The target is an SseB family protein from Nocardioides.

Target sequence: MSENDAQAEAEAMLTQLAATIALLPQELPEGEEPAPEGTIALPVVEQDGTSYVPVFTSRESLAAAGADPDHAVEVALVQLAAGWPSDELWLAVDPASENALTLPPDVVRALPGFVGAGPNGTL

Starting minibinder sequence: SRSLNAYGIRYAEDGMDPREFLEALRRFFPALRSGKSVEIELPDSGTKARMLRIDLNANDRAAASN

In silico complex, binder last:
Amino acid sequence: MSENDAQAEAEAMLTQLAATIALLPQELPEGEEPAPEGTIALPVVEQDGTSYVPVFTSRESLAAAGADPDHAVEVALVQLAAGWPSDELWLAVDPASENALTLPPDVVRALPGFVGAGPNGTL
Amino acid sequence: SRSLNAYGIRYAEDGMDPREFLEALRRFFPALRSGKSVEIELPDSGTKARMLRIDLNANDRAAASN
């Protein structure tokens, strides 16, 4: 596969991810006051000096990670990316699955640019 | 297997140990729900799980420090 084919494949994946609504676990300690409106809790896993935020594309993959699907919220990945808090955080999509992907922070921040009806991204 | 490295996108097995990643989450979420801990660390690898709170509108509210 040529480098151009690999880039086209990656851009198609990013376009697909930009259209994805994922599940984000919203696990809070029992008795904790609800977060202020507009605030979301991100689970963060640090491994070997790299930090990842896990998101899940199904209730099954979320449950496999030990989270309660009834406490998860649906979030558009581009909305999460638009509020991405750090250039040190990676996104881990379905980290418990054989199809798990990790995205570097600069790629996460670029996700909103892939929104639209196709590779042009103007719609 | 196929490579997505054109943008630095990686399969988990290339940069992340999914077994320890999963174990950290499976210990973290129940401990968090029960109120017993807000952070865990796996003893052998040092893999950690914790919670970070963010405002999804942070870009609109972030003021440059001047």

Every structure and every effect on binding described here is computed, not measured.

The first candidate gives the binder leucine in place of Ile9, alanine in place of Pro30, leucine in place of Ala49 and tryptophan in place of Ile54. Computed binding goes down sharply. On the binder's second strand, Trp54 keeps isoleucine's contacts with target Ile40, Leu42 and Pro85 and adds others, so its contacts do not explain the drop. The starting design remains the template, the best design so far and the base for new swaps.

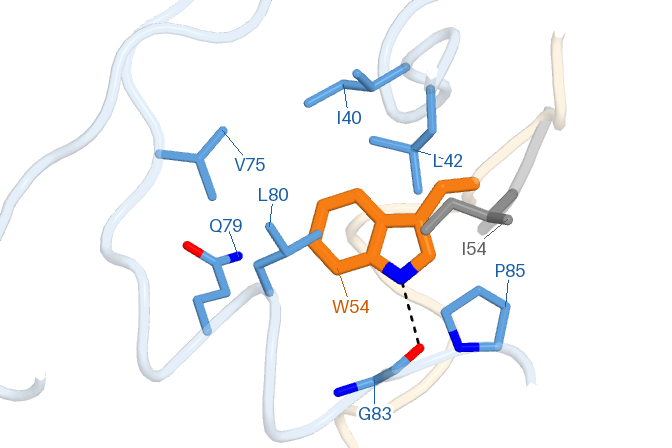
Tryptophan (orange) in place of Ile54 (gray), with target Ile40, Leu42 and Pro85 in blue. The close-ups each come from a single predicted structure, whose polar contacts are dashed; only those that persist from model to model count as bonds in the text.

Leucine in place of Tyr7, serine in place of Asp17 and lysine in place of Arg53 are predicted to weaken binding greatly. No reliable pose emerges. In the template, Tyr7 hydrogen-bonds to target Glu11 and Arg53 pairs with target Glu32; either link may be missed.

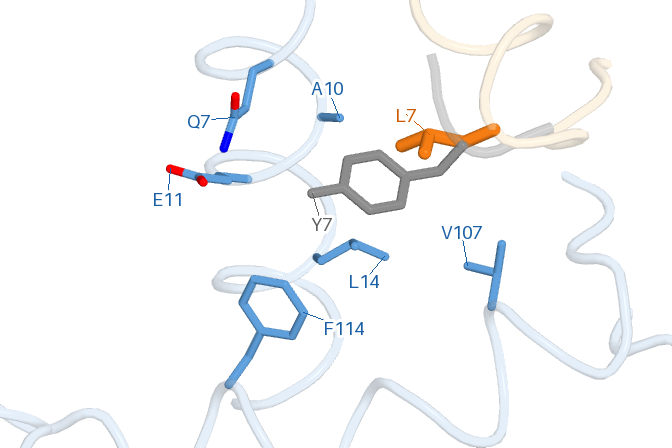
Leucine in place of Tyr7, near target Ala10, Glu11 and Leu14.

Tryptophan in place of Leu32, with arginine in place of both Val38 and Asn57, is predicted to stabilize the complex. On the second helix, Trp32 still lies against target Glu27 and Pro29 and adds a hydrogen bond to that glutamate's backbone. Arg38, at a previously idle loop position, forms a salt bridge with target Glu32. Both plausibly suit the target's acidic loop, and this candidate becomes the template.

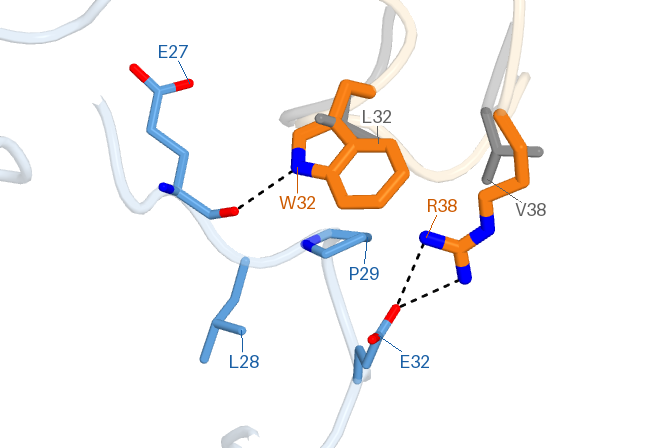
Tryptophan and arginine in place of Leu32 and Val38, beside target Glu27, Pro29 and Glu32.

Arginine in place of Asp17, glutamine in place of Arg26, asparagine in place of Leu52 and valine in place of Ile54 leave computed binding about level. Asn52 and Val54 lose some packing but keep their backbone hydrogen bonds to target Leu42 and Ile40, while Arg17 gains a possibly compensating salt bridge with target Asp48. The template stays.

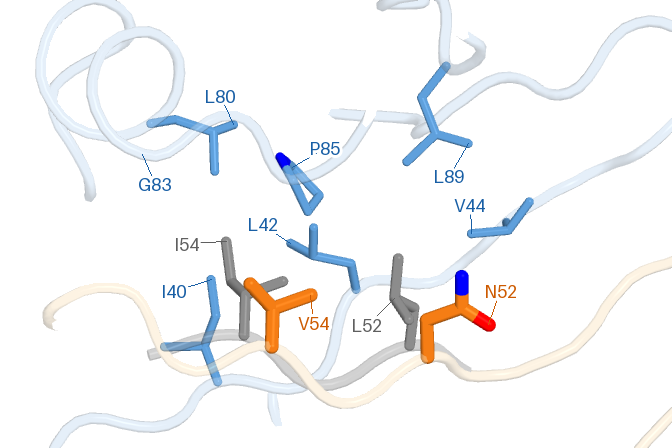
Valine and asparagine in place of Ile54 and Leu52, along target Ile40, Leu42 and Val44.

Leucine in place of Ser3, glutamate in place of Leu4 and lysine in place of Arg26 are predicted to be harmless, but are not kept. The first helix trades contact with target Ala10 for target Gln7. Lys26 loses arginine's hydrogen bond to target Ala64 yet still rests on target Ala65.

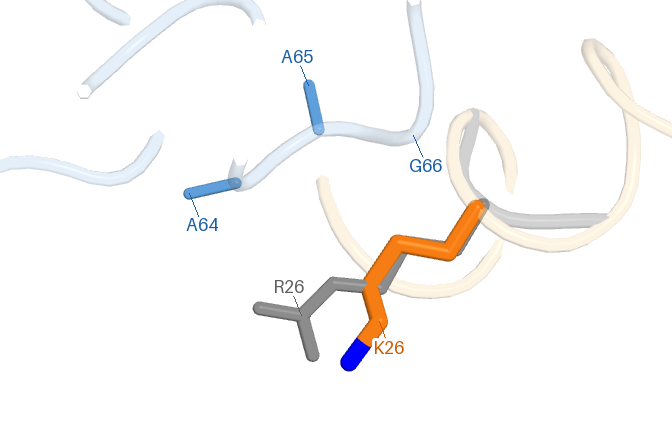
Lysine in place of Arg26, by target Ala64 and Ala65.

With glutamine in place of Arg2, lysine in place of Arg38, alanine in place of Lys48 and aspartate in place of Leu52, the design is far less likely to bind, by the model. Its placement is uncertain. The template's Leu52 lies against target Val44 and Pro85, a nonpolar patch that may accept neutral asparagine but not a charge.

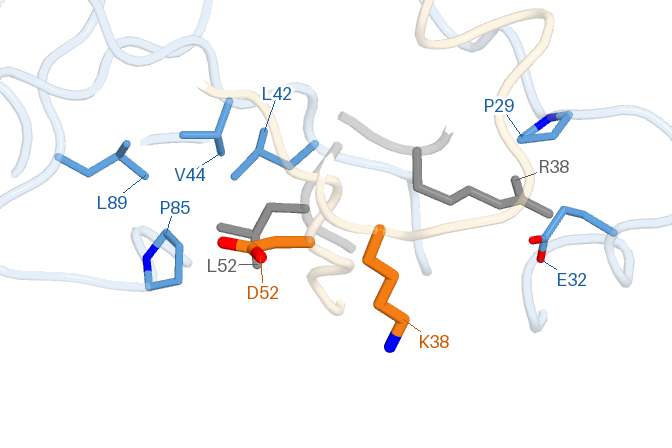
Aspartate and lysine in place of Leu52 and Arg38, with target Glu32, Val44 and Pro85.

Valine in place of Asp17, glutamate in place of Arg33 and aspartate in place of Gly35 are predicted to be very harmful. No dependable structure results, but Arg33's salt bridge with target Glu27 cannot survive, and the new carboxylates probably repel the target's acidic loop.

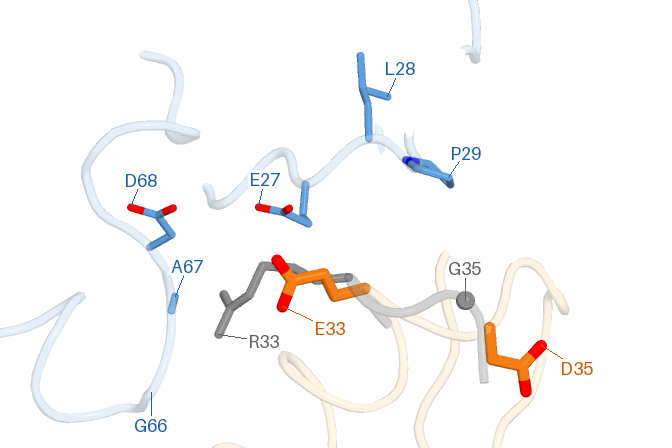
Glutamate and aspartate in place of Arg33 and Gly35, near target Glu27 and Pro29.

Next come tyrosine in place of Ile9, asparagine in place of Phe29, histidine in place of Thr47 and threonine in place of Arg57. Computed binding falls steeply, and the pose is unresolved. The template's Phe29 covers target Pro25, Pro43, Gly66 and Ala67, which a small polar side chain would probably do poorly.

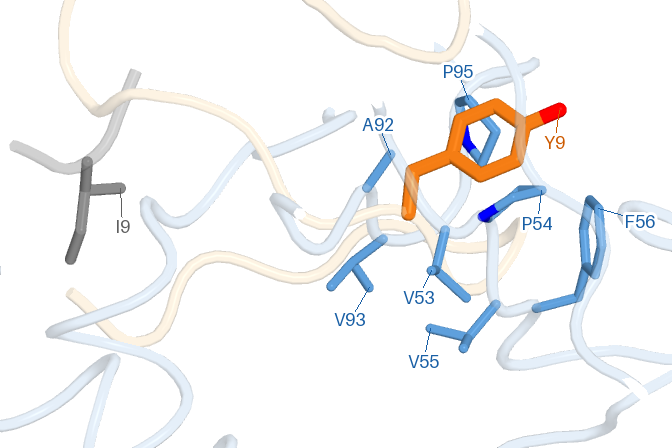
Tyrosine in place of Ile9, overlaid on the template's pose, with target Pro54, Phe56 and Pro95.

Leucine in place of Ser1, alanine in place of Gly15 and tyrosine in place of Phe21 are predicted to destabilize the complex. Tyr21 keeps phenylalanine's packing and hydrogen-bonds to the backbone of target Tyr52, while binder Arg10 leaves target Trp90. Burying a hydroxyl may cost more than the bond repays.

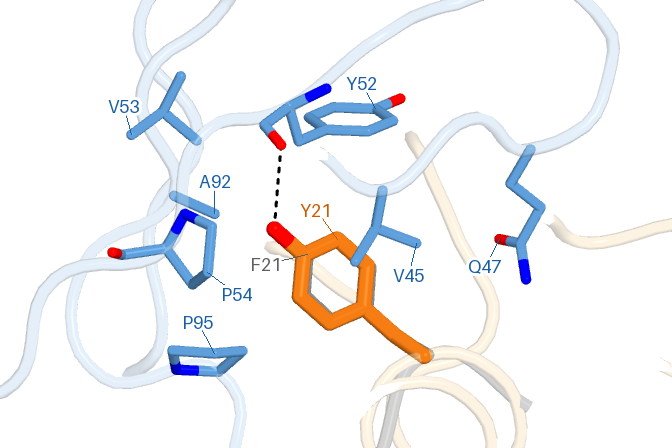
Tyrosine in place of Phe21, among target Val45, Tyr52, Pro54 and Pro95.

Leucine in place of Glu20, glutamate in place of Phe29, serine in place of Trp32 and arginine in place of Asp60 send computed binding far down. Glu29 gives up the ring's proline contacts and sits near target Glu27 and Asp68, suggesting repulsion. Ser32 no longer packs against target Pro29.

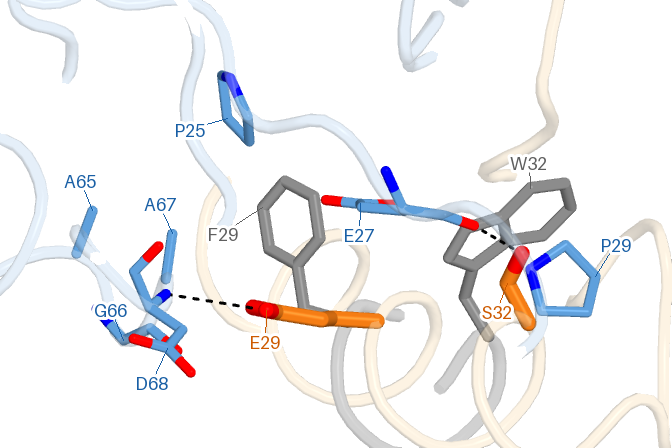
Glutamate and serine in place of Phe29 and Trp32, near target Glu27, Pro29 and Asp68.

Isoleucine in place of Arg2, threonine in place of Arg26 and lysine in place of both Leu22 and Ile54 are predicted to weaken binding severely. Lys54 brings charge into a hydrophobic site and loses packing against target Ile40 and Pro85. The shorter Thr26 only grazes target Ala65, which may also contribute.

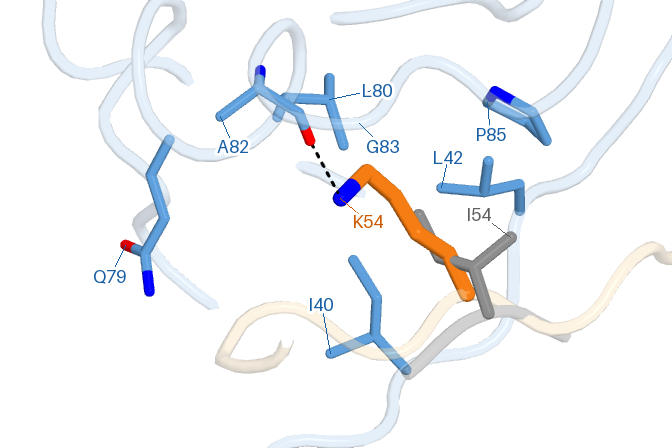
Lysine in place of Ile54, among target Ile40, Leu42 and Leu80.

Glutamate in place of Lys48, isoleucine in place of Arg50 and glutamine in place of both Arg53 and Asn59 are predicted to destabilize the complex greatly. The model cannot place this candidate reliably. The second strand loses three positive charges, including one paired with target Glu32, which probably matters against so acidic a target.

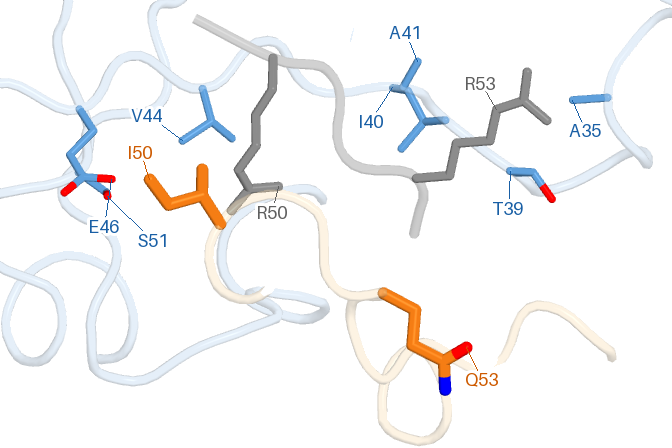
Isoleucine and glutamine in place of Arg50 and Arg53, overlaid on the template's pose, with target Ala41, Val44 and Glu46.

Proline in place of Glu20, methionine in place of Phe21, valine in place of Ala49 and alanine in place of Asn59 are predicted to strengthen binding. Pro20, early in the second helix where proline is often tolerated, settles against target Gln47, and Val49, well suited to a strand, against target Val45; their predecessors hardly reached. Met21 retains phenylalanine's hydrophobic partners. Closer packing may explain the gain, though no swap is isolated. All four enter the template.

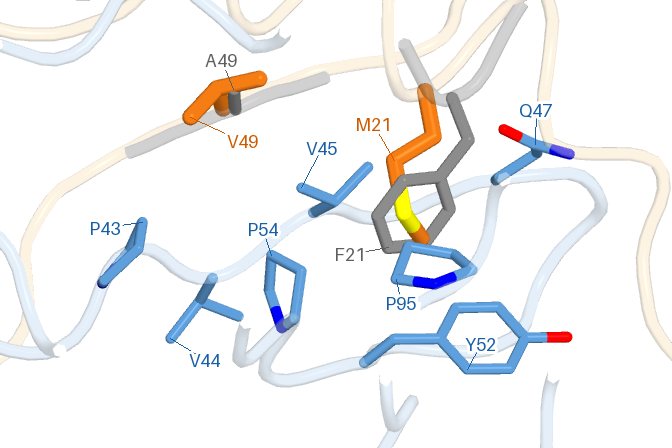
Methionine and valine in place of Phe21 and Ala49, with target Val45, Gln47 and Tyr52.

With glutamate in place of Pro20, valine in place of Thr47 and asparagine in place of Arg57, computed binding goes down. Val47 gains packing against target Gln47, but Glu20 only brushes it, and Asn57 loses most of arginine's contact with target Glu37 and Gly38. Either reversal could be responsible.

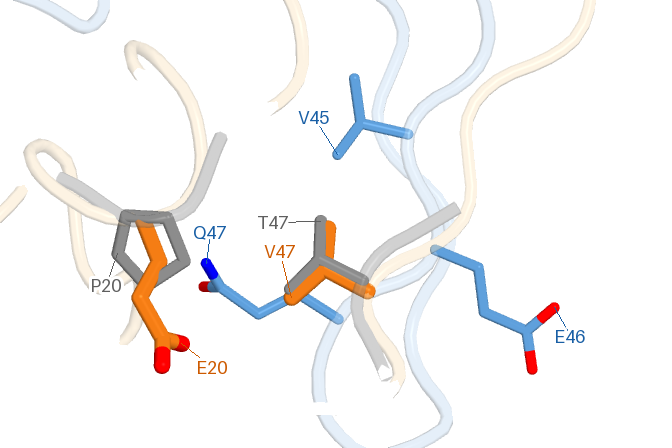
Valine and glutamate in place of Thr47 and Pro20, beside target Val45, Glu46 and Gln47.

Phenylalanine in place of Met16, valine in place of Leu22 and arginine in place of Lys48 are predicted to be about neutral. Phe16 stays on target Tyr52 while trading target Gln47 for Thr102, and Arg48 preserves the salt bridge to target Glu46. Similar chemistry seems to do similar work, and the template is unchanged.

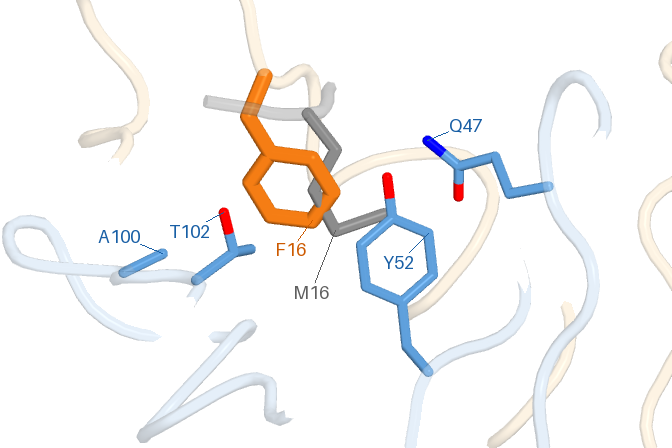
Phenylalanine in place of Met16, near target Gln47, Tyr52 and Thr102.

Tryptophan in place of Tyr11, methionine in place of Leu25 and lysine in place of both Phe29 and Ile54 make the design much less likely to bind, by the model. No trustworthy pose is found. Both lysines replace residues that cover nonpolar target surface, where burying a charge is probably costly.

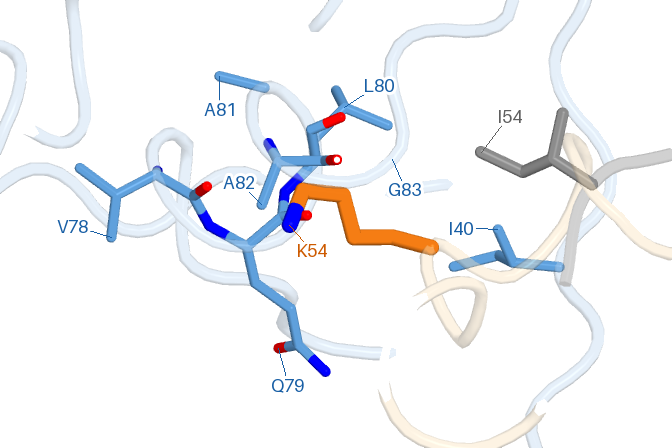
Lysine in place of Ile54, overlaid on the template's pose, with target Ile40, Leu80 and Ala82.

Tyrosine in place of Ser1, valine in place of Leu25, tryptophan in place of Phe29 and histidine in place of Asp55 are predicted to be harmful. Trp29 keeps phenylalanine's partners, but the shorter Val25 scarcely reaches target Val45, Pro54 and Ala65, possibly leaving a gap that leucine fills.

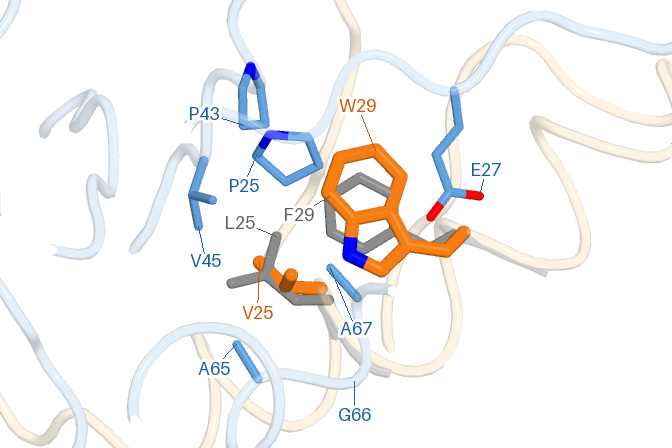
Tryptophan and valine in place of Phe29 and Leu25, with target Pro25, Pro43, Val45 and Ala65.

Phenylalanine in place of Leu4, glutamate in place of Asp17, leucine in place of Pro20 and lysine in place of Arg50 are predicted to weaken binding. Lys50 keeps the backbone pairing with target Val44. Likelier causes are Phe4 leaving target Ala10 and Met13, Leu20 loosening from target Gln47, and Glu17 approaching the like-charged target Asp48.

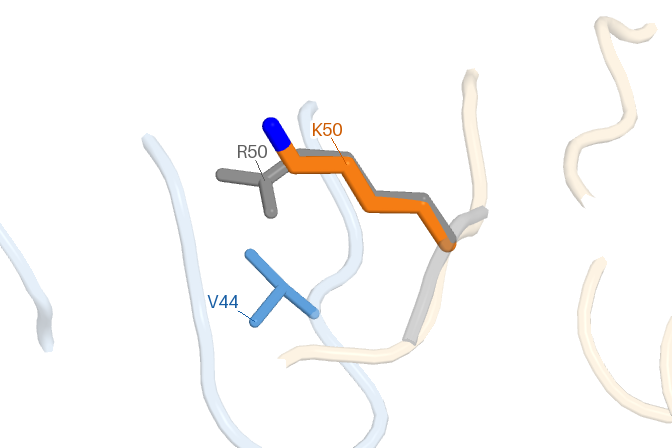
Lysine in place of Arg50, beside target Val44.

The best design overall carries Pro20, Met21, Trp32, Arg38, Val49, Arg57 and Ala59. Its computed binding is far above the starting design's, and its interface is predicted with confidence.

Final sequence: SRSLNAYGIRYAEDGMDPRPMLEALRRFFPAWRSGKSREIELPDSGTKVRMLRIDLRAADRAAASN

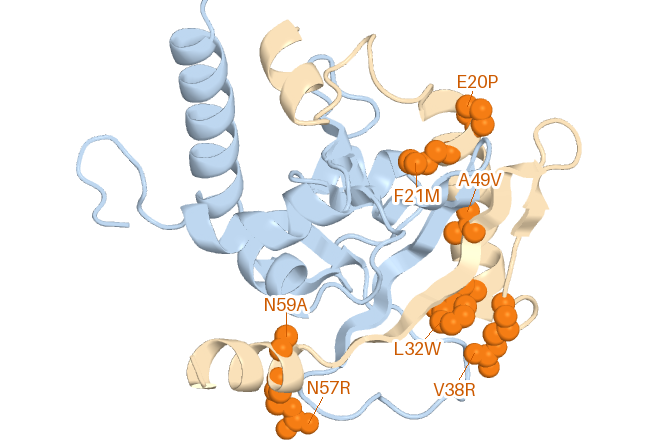
The final complex, with the target pale blue, the binder pale orange and the changed side chains as orange spheres.

The predictions favor a binder whose second strand pairs backbone to backbone with target Ile40 through Glu46, carrying nonpolar side chains such as Val49, Leu52 and Ile54. On the second helix, they favor Pro20 against target Gln47, hydrophobic Met21 and Leu25 over target Val45 and Pro54, and aromatic rings at 29 and 32 against target prolines. Positive charges at binder positions 33, 38 and 48 complement target Glu27, Glu32 and Glu46.

Because swaps always come in groups, each preference is an inference. The predictions argue against charge at binder positions 29, 52 and 54, a shorter side chain at 25, carboxylates near the target's acidic loop, and stripping positive charge from the second strand.